Q: How does a nanobody grip a largely helical surface where greasy side chains lie among charged and polar ones? The target is an MqsR family toxin from a type II toxin-antitoxin system of Bacillales.

Target: MPRIAEPREIIDFLTAVKHVAARPGGFDLIPRKETLNVLAEHGWGRSFPRTVVRSLTIRNYSHTDADRDRPGEIWVFGTRIQSVSFYIKLKLDRVDGRHMVRCLSFHPEREGMEPLRFPYQVP

Starting nanobody: QVQLVESGGGLVQAGGSLRLSCVVSGSISGILNVGWYRQAPGKQRELVAAIDIDDVTYYVDSVKGRFTISKDNAKKTVYLQMNSLKPEDTADYFCNLVIWSETIKHVWGQGTQVTVSS

Computed backbone of the complex, before any changes:
Amino acid sequence: MPRIAEPREIIDFLTAVKHVAARPGGFDLIPRKETLNVLAEHGWGRSFPRTVVRSLTIRNYSHTDADRDRPGEIWVFGTRIQSVSFYIKLKLDRVDGRHMVRCLSFHPEREGMEPLRFPYQVP
Amino acid sequence: QVQLVESGGGLVQAGGSLRLSCVVSGSISGILNVGWYRQAPGKQRELVAAIDIDDVTYYVDSVKGRFTISKDNAKKTVYLQMNSLKPEDTADYFCNLVIWSETIKHVWGQGTQVTVSS
């Protein structure tokens, strides 16, 4: 069940994500085929999604989902890169006592996905 | 410990400008984000503007293009430049720090009143 977080929650989430992702080993790009294919197609290195995540703001926020398979929430953001709308799924996880940002998805928006919403953008 | 002191509020005519200042004192470690919130009578406190350590900014749509958040790290000061003020901007304005200490913590100032007359 997706929910729309309040601005304070989103700012807190992004603040934590950016802080954790800046540390060595703090950003884990999940190697899904869609994500790896889009990086290869554009000649982008595996560090490129971390760079994009560091620039996200509340205006890029779409919605928050429960993780269907594990405890915690998945935070969905969107941004335009080269005129294409990208779908970005982030989770702030704690593994072996250490915080880690999981980038679960980084690829163009596709039909059949929960649509990007952007509740804090002005049309 | 960290303390915040806001200043620069006051009474101003609609269309006028004010510059709010927030001076951060004490030991500052772990500060990740600073922002300005406001609270009008009978309303909940709302985020107005924020700036992070990478200078990425956010503005609520009602102030975009009129307000500018900035910081001066040497002076440990955060500013809110408020132009083209409207009566609807009347509120108490609060400076806020976001600090990382195994979790997110907020530090608040006592606020400064802005009153915009028509």
């Amino acid at each position: 069940m997706p929910r729309i977080a309040e601005p304070r929650e989103i700012i807190d989430f992004l603040t934590a994500v950016k802080h954790v992702a800046a540390r060595p080993g703090g950003f884990d790009l999940i190697p899904r085929k869609e994500t790896l294919n889009v990086l290869a197609e554009h000649g982008w290195g595996r560090s490129f999604p971390r760079t994009v995540v560091r620039s996200l703001t509340i205006r890029n926020y779409s919605h928050t989902d429960a993780d269907r398979d594990r405890p915690g929430e998945i935070w969905v953001f969107g941004t335009r890169i080269q005129s294409v709308s990208f779908y970005i799924k982030l989770k702030l996880d704690r593994v072996d006592g250490r915080h880690m940002v999981r980038c679960l998805s980084f690829h163009p928006e596709r039909e059949g996905m929960e649509p990007l919403r952007f509740p804090y953008q002005v049309p | 410990q960290v303390q915040l002191v806001e200043s620069g509020g006051g009474l101003v005519q609609a269309g006028g400008s004010l510059r709010l200042s927030c001076v951060v004192s004490g030991s500052i470690s772990g500060i990740l984000n600073v922002g300005w919130y406001r609270q009008a009578p009978g309303k909940q406190r709302e985020l107005v503007a924020a700036i992070d350590i990478d200078d990425v900014t956010y503005y609520v749509d009602s102030v975009k293009g009129r307000f500018t958040i900035s910081k001066d790290n040497a002076k440990k000061t955060v500013y809110l430049q408020m132009n083209s003020l409207k009566p609807e901007d009347t509120a108490d304005y609060f400076c806020n720090l976001v600090i990382w200490s195994e979790t997110i913590k907020h530090v608040w100032g006592q606020g400064t009143q802005v009153t915009v007359s028509s």

A: It has to cover the greasy patches while giving partners to the polar groups it buries. All structures here are computed, so every effect on binding is a prediction, not a measurement. Numbering runs sequentially along each chain, without an antibody scheme.

Q: In the first round, is D52N/V56G/Y59M/I104E predicted to bind more strongly?

A: No, it is predicted to bind more weakly, and no reliable pose emerges. Beforehand, CDR2's D52 forms a salt bridge with target K18, CDR3's I104 rests against target D12, T15 and A16, and binder V56 and Y59 only graze the toxin. Losing a charge pair or bringing glutamate near D12 could hurt, but the changes cannot be separated.

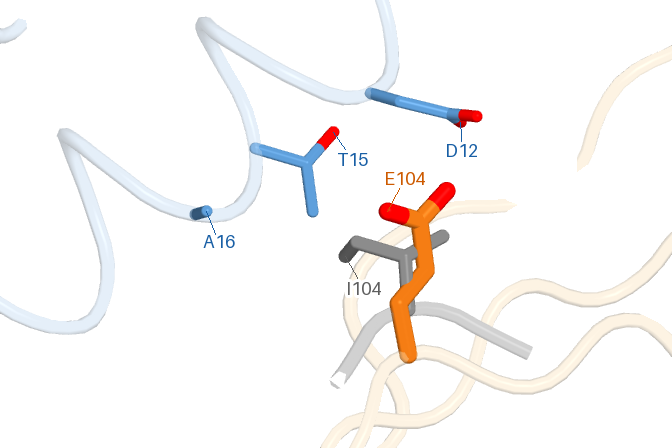
I104E laid onto the earlier pose beside target D12, T15 and A16, with the old side chain gray, the new one orange and target residues blue. Dashes in these pictures mark polar contacts in a single prediction; some don't hold up in repeat predictions, and the text doesn't count them.

Q: Does the binder attach better after V34H?

A: Yes, it is predicted to attach better, and this becomes the baseline. Neither residue at this CDR1 position touches the target steadily, so the effect is presumably indirect. Binder Y58 gains contact with target P7 and I11, while binder I104 leaves target D12.

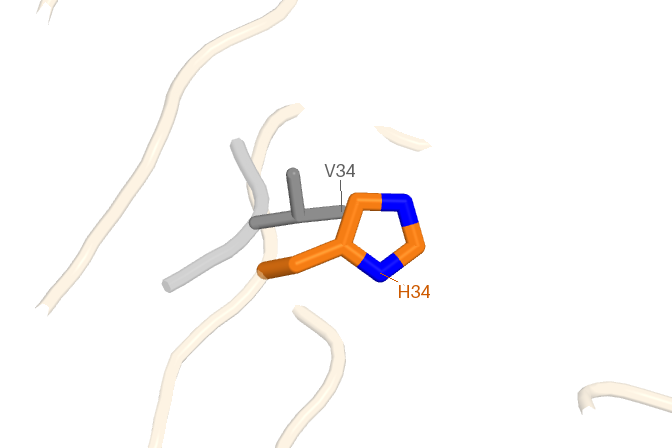
V34H, with no target residue near enough to draw.

Q: Does L32V make it stickier?

A: No, it is modelled as far less sticky, with no dependable placement. L32 in CDR1 lies against target T15 and H19, which the shorter valine may struggle to reach.

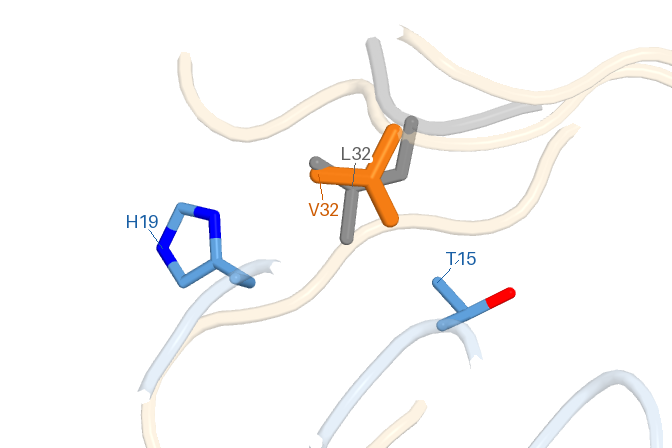
L32V beside target T15 and H19.

Q: Does N33T leave binding unchanged?

A: No, predicted binding drops sharply and the pose becomes uncertain. N33 in CDR1 hydrogen-bonds to target T15. Threonine can hydrogen-bond too, but in this baseline its shorter reach may leave it without a partner.

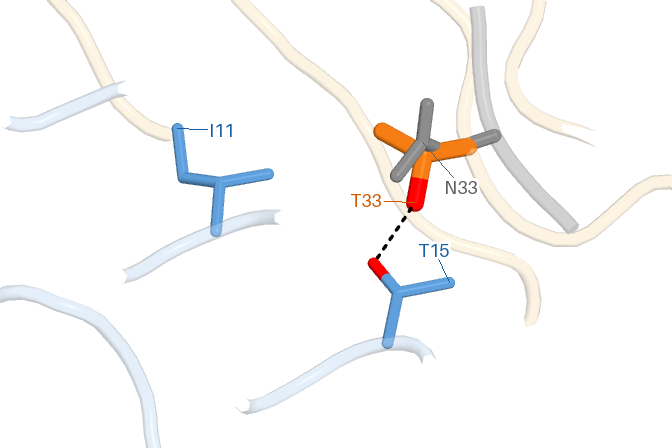
N33T beside target I11 and T15.

Q: Does V56I/Y58F/W100F/E102Q enhance binding?

A: No, it greatly reduces computed binding and yields no trustworthy pose. In the baseline, binder Y58 covers target P7, I11 and I58, and binder W100 covers target A16, H19, V20 and H99. Binder V56 and E102 make only glancing contact. Trimming the aromatics is a plausible cause, though no change is isolated.

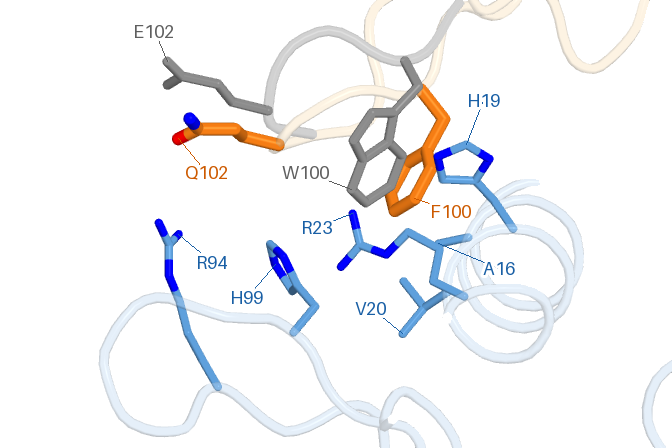
W100F/E102Q laid onto the earlier pose, with target A16, H19, V20, R23, R94 and H99.

Q: Is I104F predicted to bind more strongly?

A: No, far more weakly, with no settled pose in the prediction. Binder I104 sits against target T15 and A16, where a rigid ring may be too bulky.

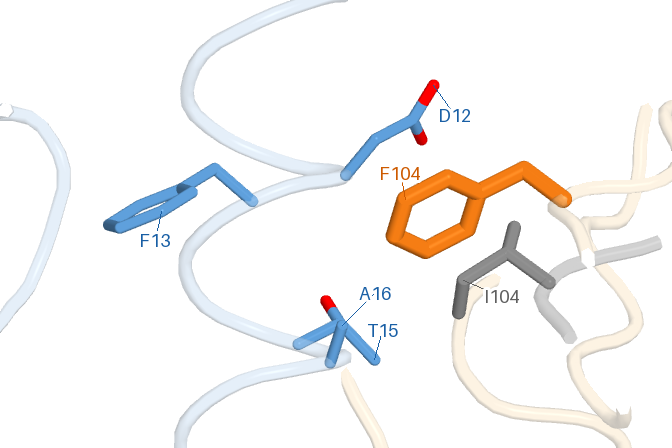
I104F beside target D12, F13, T15 and A16.

Q: Is attachment better after L32I?

A: No, it is expected to be much poorer, and the pose is unreliable. Isoleucine matches leucine in size but, like valine, branches next to the backbone. That suggests the fit against target T15 and H19 depends on leucine's shape.

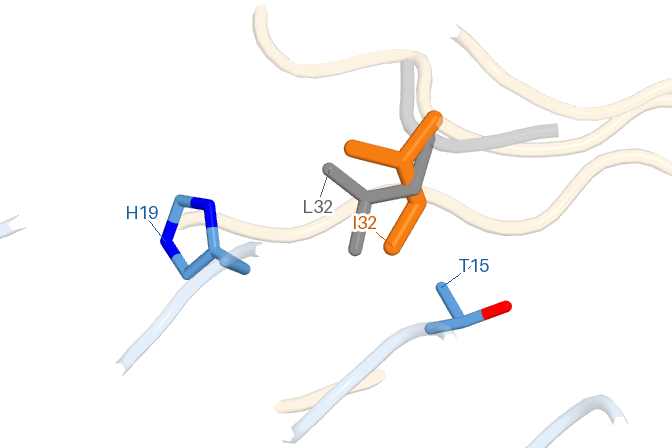
L32I laid onto the earlier pose, with target T15 and H19.

Q: Does N33S make the binder stickier?

A: No, it is predicted to be far less sticky and cannot be placed with confidence. Serine, like threonine, may be too short to keep the hydrogen bond to target T15 in this baseline.

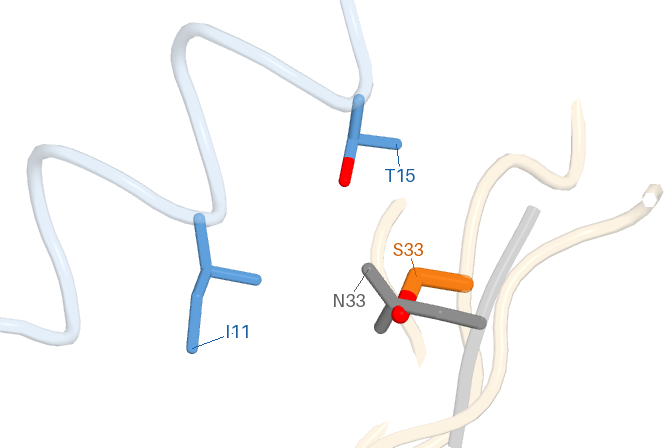
N33S beside target I11 and T15.

Q: Does Y58K leave binding as it is?

A: No, modelled binding falls steeply, leaving no clear pose. The CDR2 tyrosine lies on the nonpolar patch of target P7, I11 and I58, probably a poor home for a flexible, charged lysine.

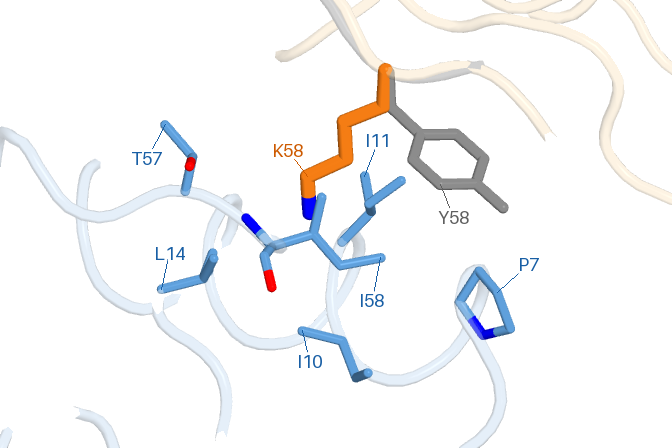
Y58K laid onto the earlier pose, with target residues including P7, I11 and I58.

Q: Does Y58L enhance binding?

A: No, predicted binding is greatly reduced, again without a credible pose. Since leucine is nonpolar, greasiness alone seems insufficient. The patch may need tyrosine's broad ring, its hydroxyl or both.

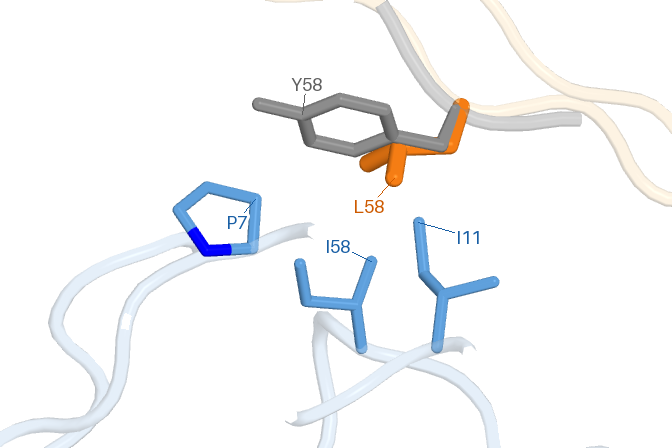
Y58L laid onto the earlier pose, with target P7, I11 and I58.

Q: Is N96D predicted to bind more strongly?

A: Yes, the prediction is far stronger binding, and the change joins V34H in the baseline. N96 in CDR3 has no steady target contact, whereas the negatively charged aspartate forms a salt bridge with target R8. This appears to seat CDR1 better too: binder L32 gains target A16, while binder N33 meets target I11 and hydrogen-bonds to D12. Binder I104 loses target T15.

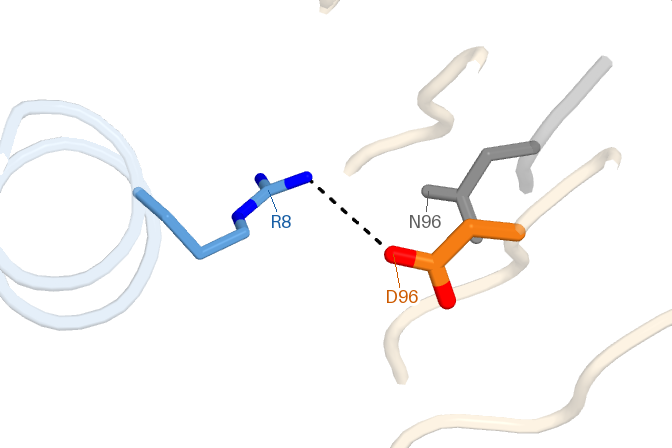
N96D beside target R8.

Q: Does the binder attach better after N33T/D52T/L97Y/W100L?

A: Yes, it is modelled as attaching better, and all four changes enter the baseline. Binder T33 keeps the hydrogen bonds that N33 now makes to target R8 and D12, and rests against T15 instead of bonding to it. Those partners may explain why threonine is tolerated here.

Binder position 52 goes from lying against target T15 to brushing I11 and T15, and binder Y97 grazes target R8, where L97 has no steady contact. Binder L100 keeps target L92 and H99 but gives up A16, H19 and V20. Elsewhere, binder V98 meets target D12, binder S101 forms a backbone hydrogen bond with target H99, and binder I104 leaves target A16. No single change can take the credit.

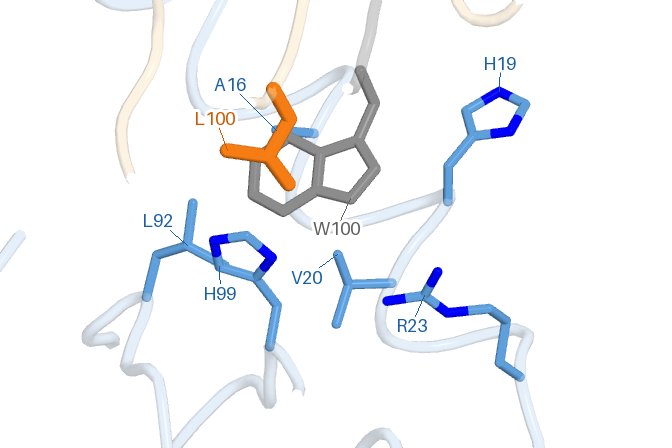
W100L beside target A16, H19, V20, R23, L92 and H99.

Q: Does T33N/T52D/D96N/L100F make it stickier?

A: No, it is computed to be far less sticky, and the pose shifts. Binder N96 loses the salt bridge to target R8, and framework Y37 and L47 lose their hydrogen bond and packing with that arginine. Binder N33 bonds to target T15 instead of R8 and D12, while binder D52 only skims target K18. Binder F100 recovers target A16, H19 and V20, but that apparently cannot offset the losses around R8.

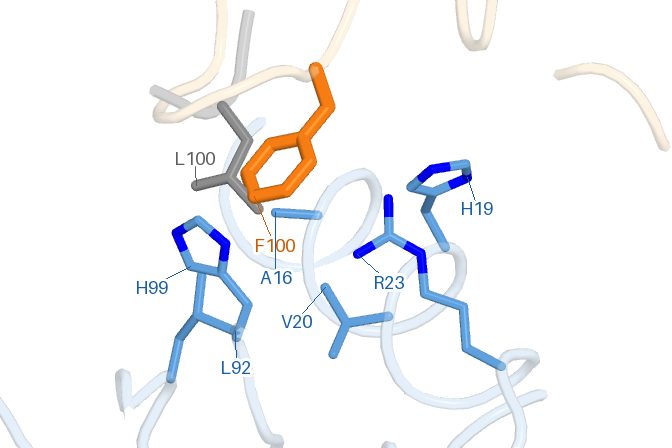
L100F beside target A16, H19, V20, R23, L92 and H99.

Q: Does T33V/I53H/Y97S/S101D leave binding unchanged?

A: Yes, predicted binding is about the same, so the baseline stays. Binder V33 loses the hydrogen bonds to target R8 and D12 but lies against I11 and T15. Binder H53 gives up isoleucine's contact with target H19, S97 no longer brushes target R8, and D101 keeps the backbone bond to target H99. The contacts do not clearly explain why these losses cost so little.

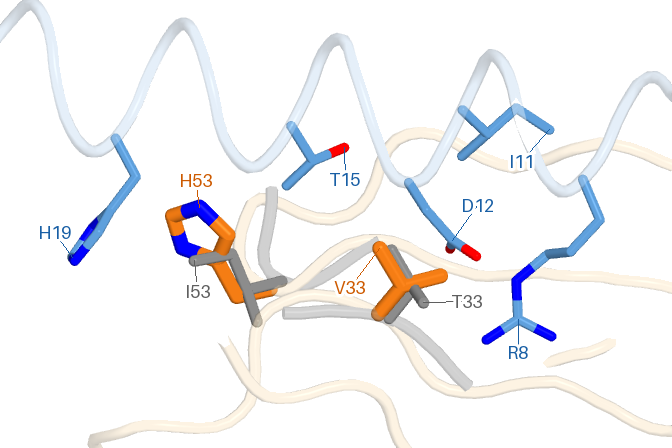
T33V/I53H beside target R8, I11, D12, T15 and H19.

Q: Does S101R enhance binding?

A: No, expected binding is essentially unaltered, and the baseline keeps serine. This CDR3 position bonds to target H99 through the backbone, which probably explains why serine, aspartate and arginine all serve.

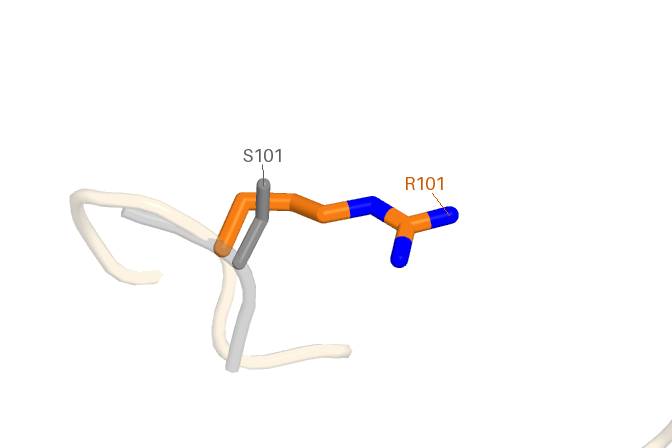
S101R, with no target residue near enough to draw.

Q: Which design is best overall?

A: The one carrying N33T/V34H/D52T/N96D/L97Y/W100L. It is predicted to bind far better than the start, with a confidently modelled interface.

Final nanobody: QVQLVESGGGLVQAGGSLRLSCVVSGSISGILTHGWYRQAPGKQRELVAAITIDDVTYYVDSVKGRFTISKDNAKKTVYLQMNSLKPEDTADYFCDYVILSETIKHVWGQGTQVTVSS

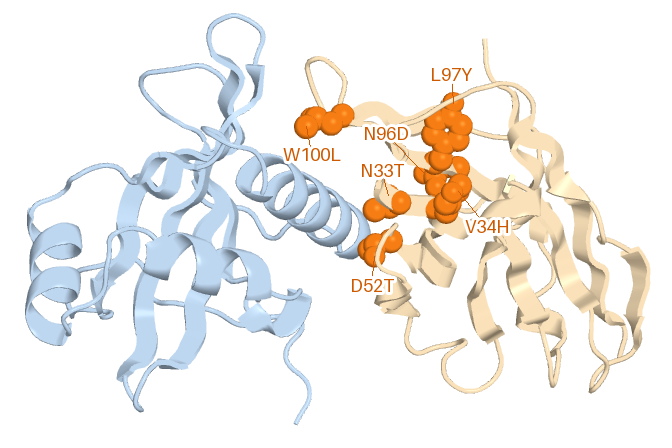
The final complex, with the target pale blue, the binder pale orange and side chains that differ from the start as orange spheres.

Q: What does this target want from a binder?

A: The predictions favor a carboxylate at binder position 96 to pair with target R8, with binder T33, Y37, L47 and H106 gathered around that arginine. They favor leucine at 32 against target T15 and A16, tyrosine at 58 over target P7, I11 and I58, and histidine at 34, apparently for indirect support. Leucine suffices at 100 against target L92 and H99 alongside its companion changes, and 101 tolerates either charge.

They disfavor valine or isoleucine at 32, lysine or leucine at 58, and phenylalanine at 104. Shortening residue 33 fares badly without D96, yet threonine and valine are accommodated in later combinations that contain it, so judge each change in the background where it will sit.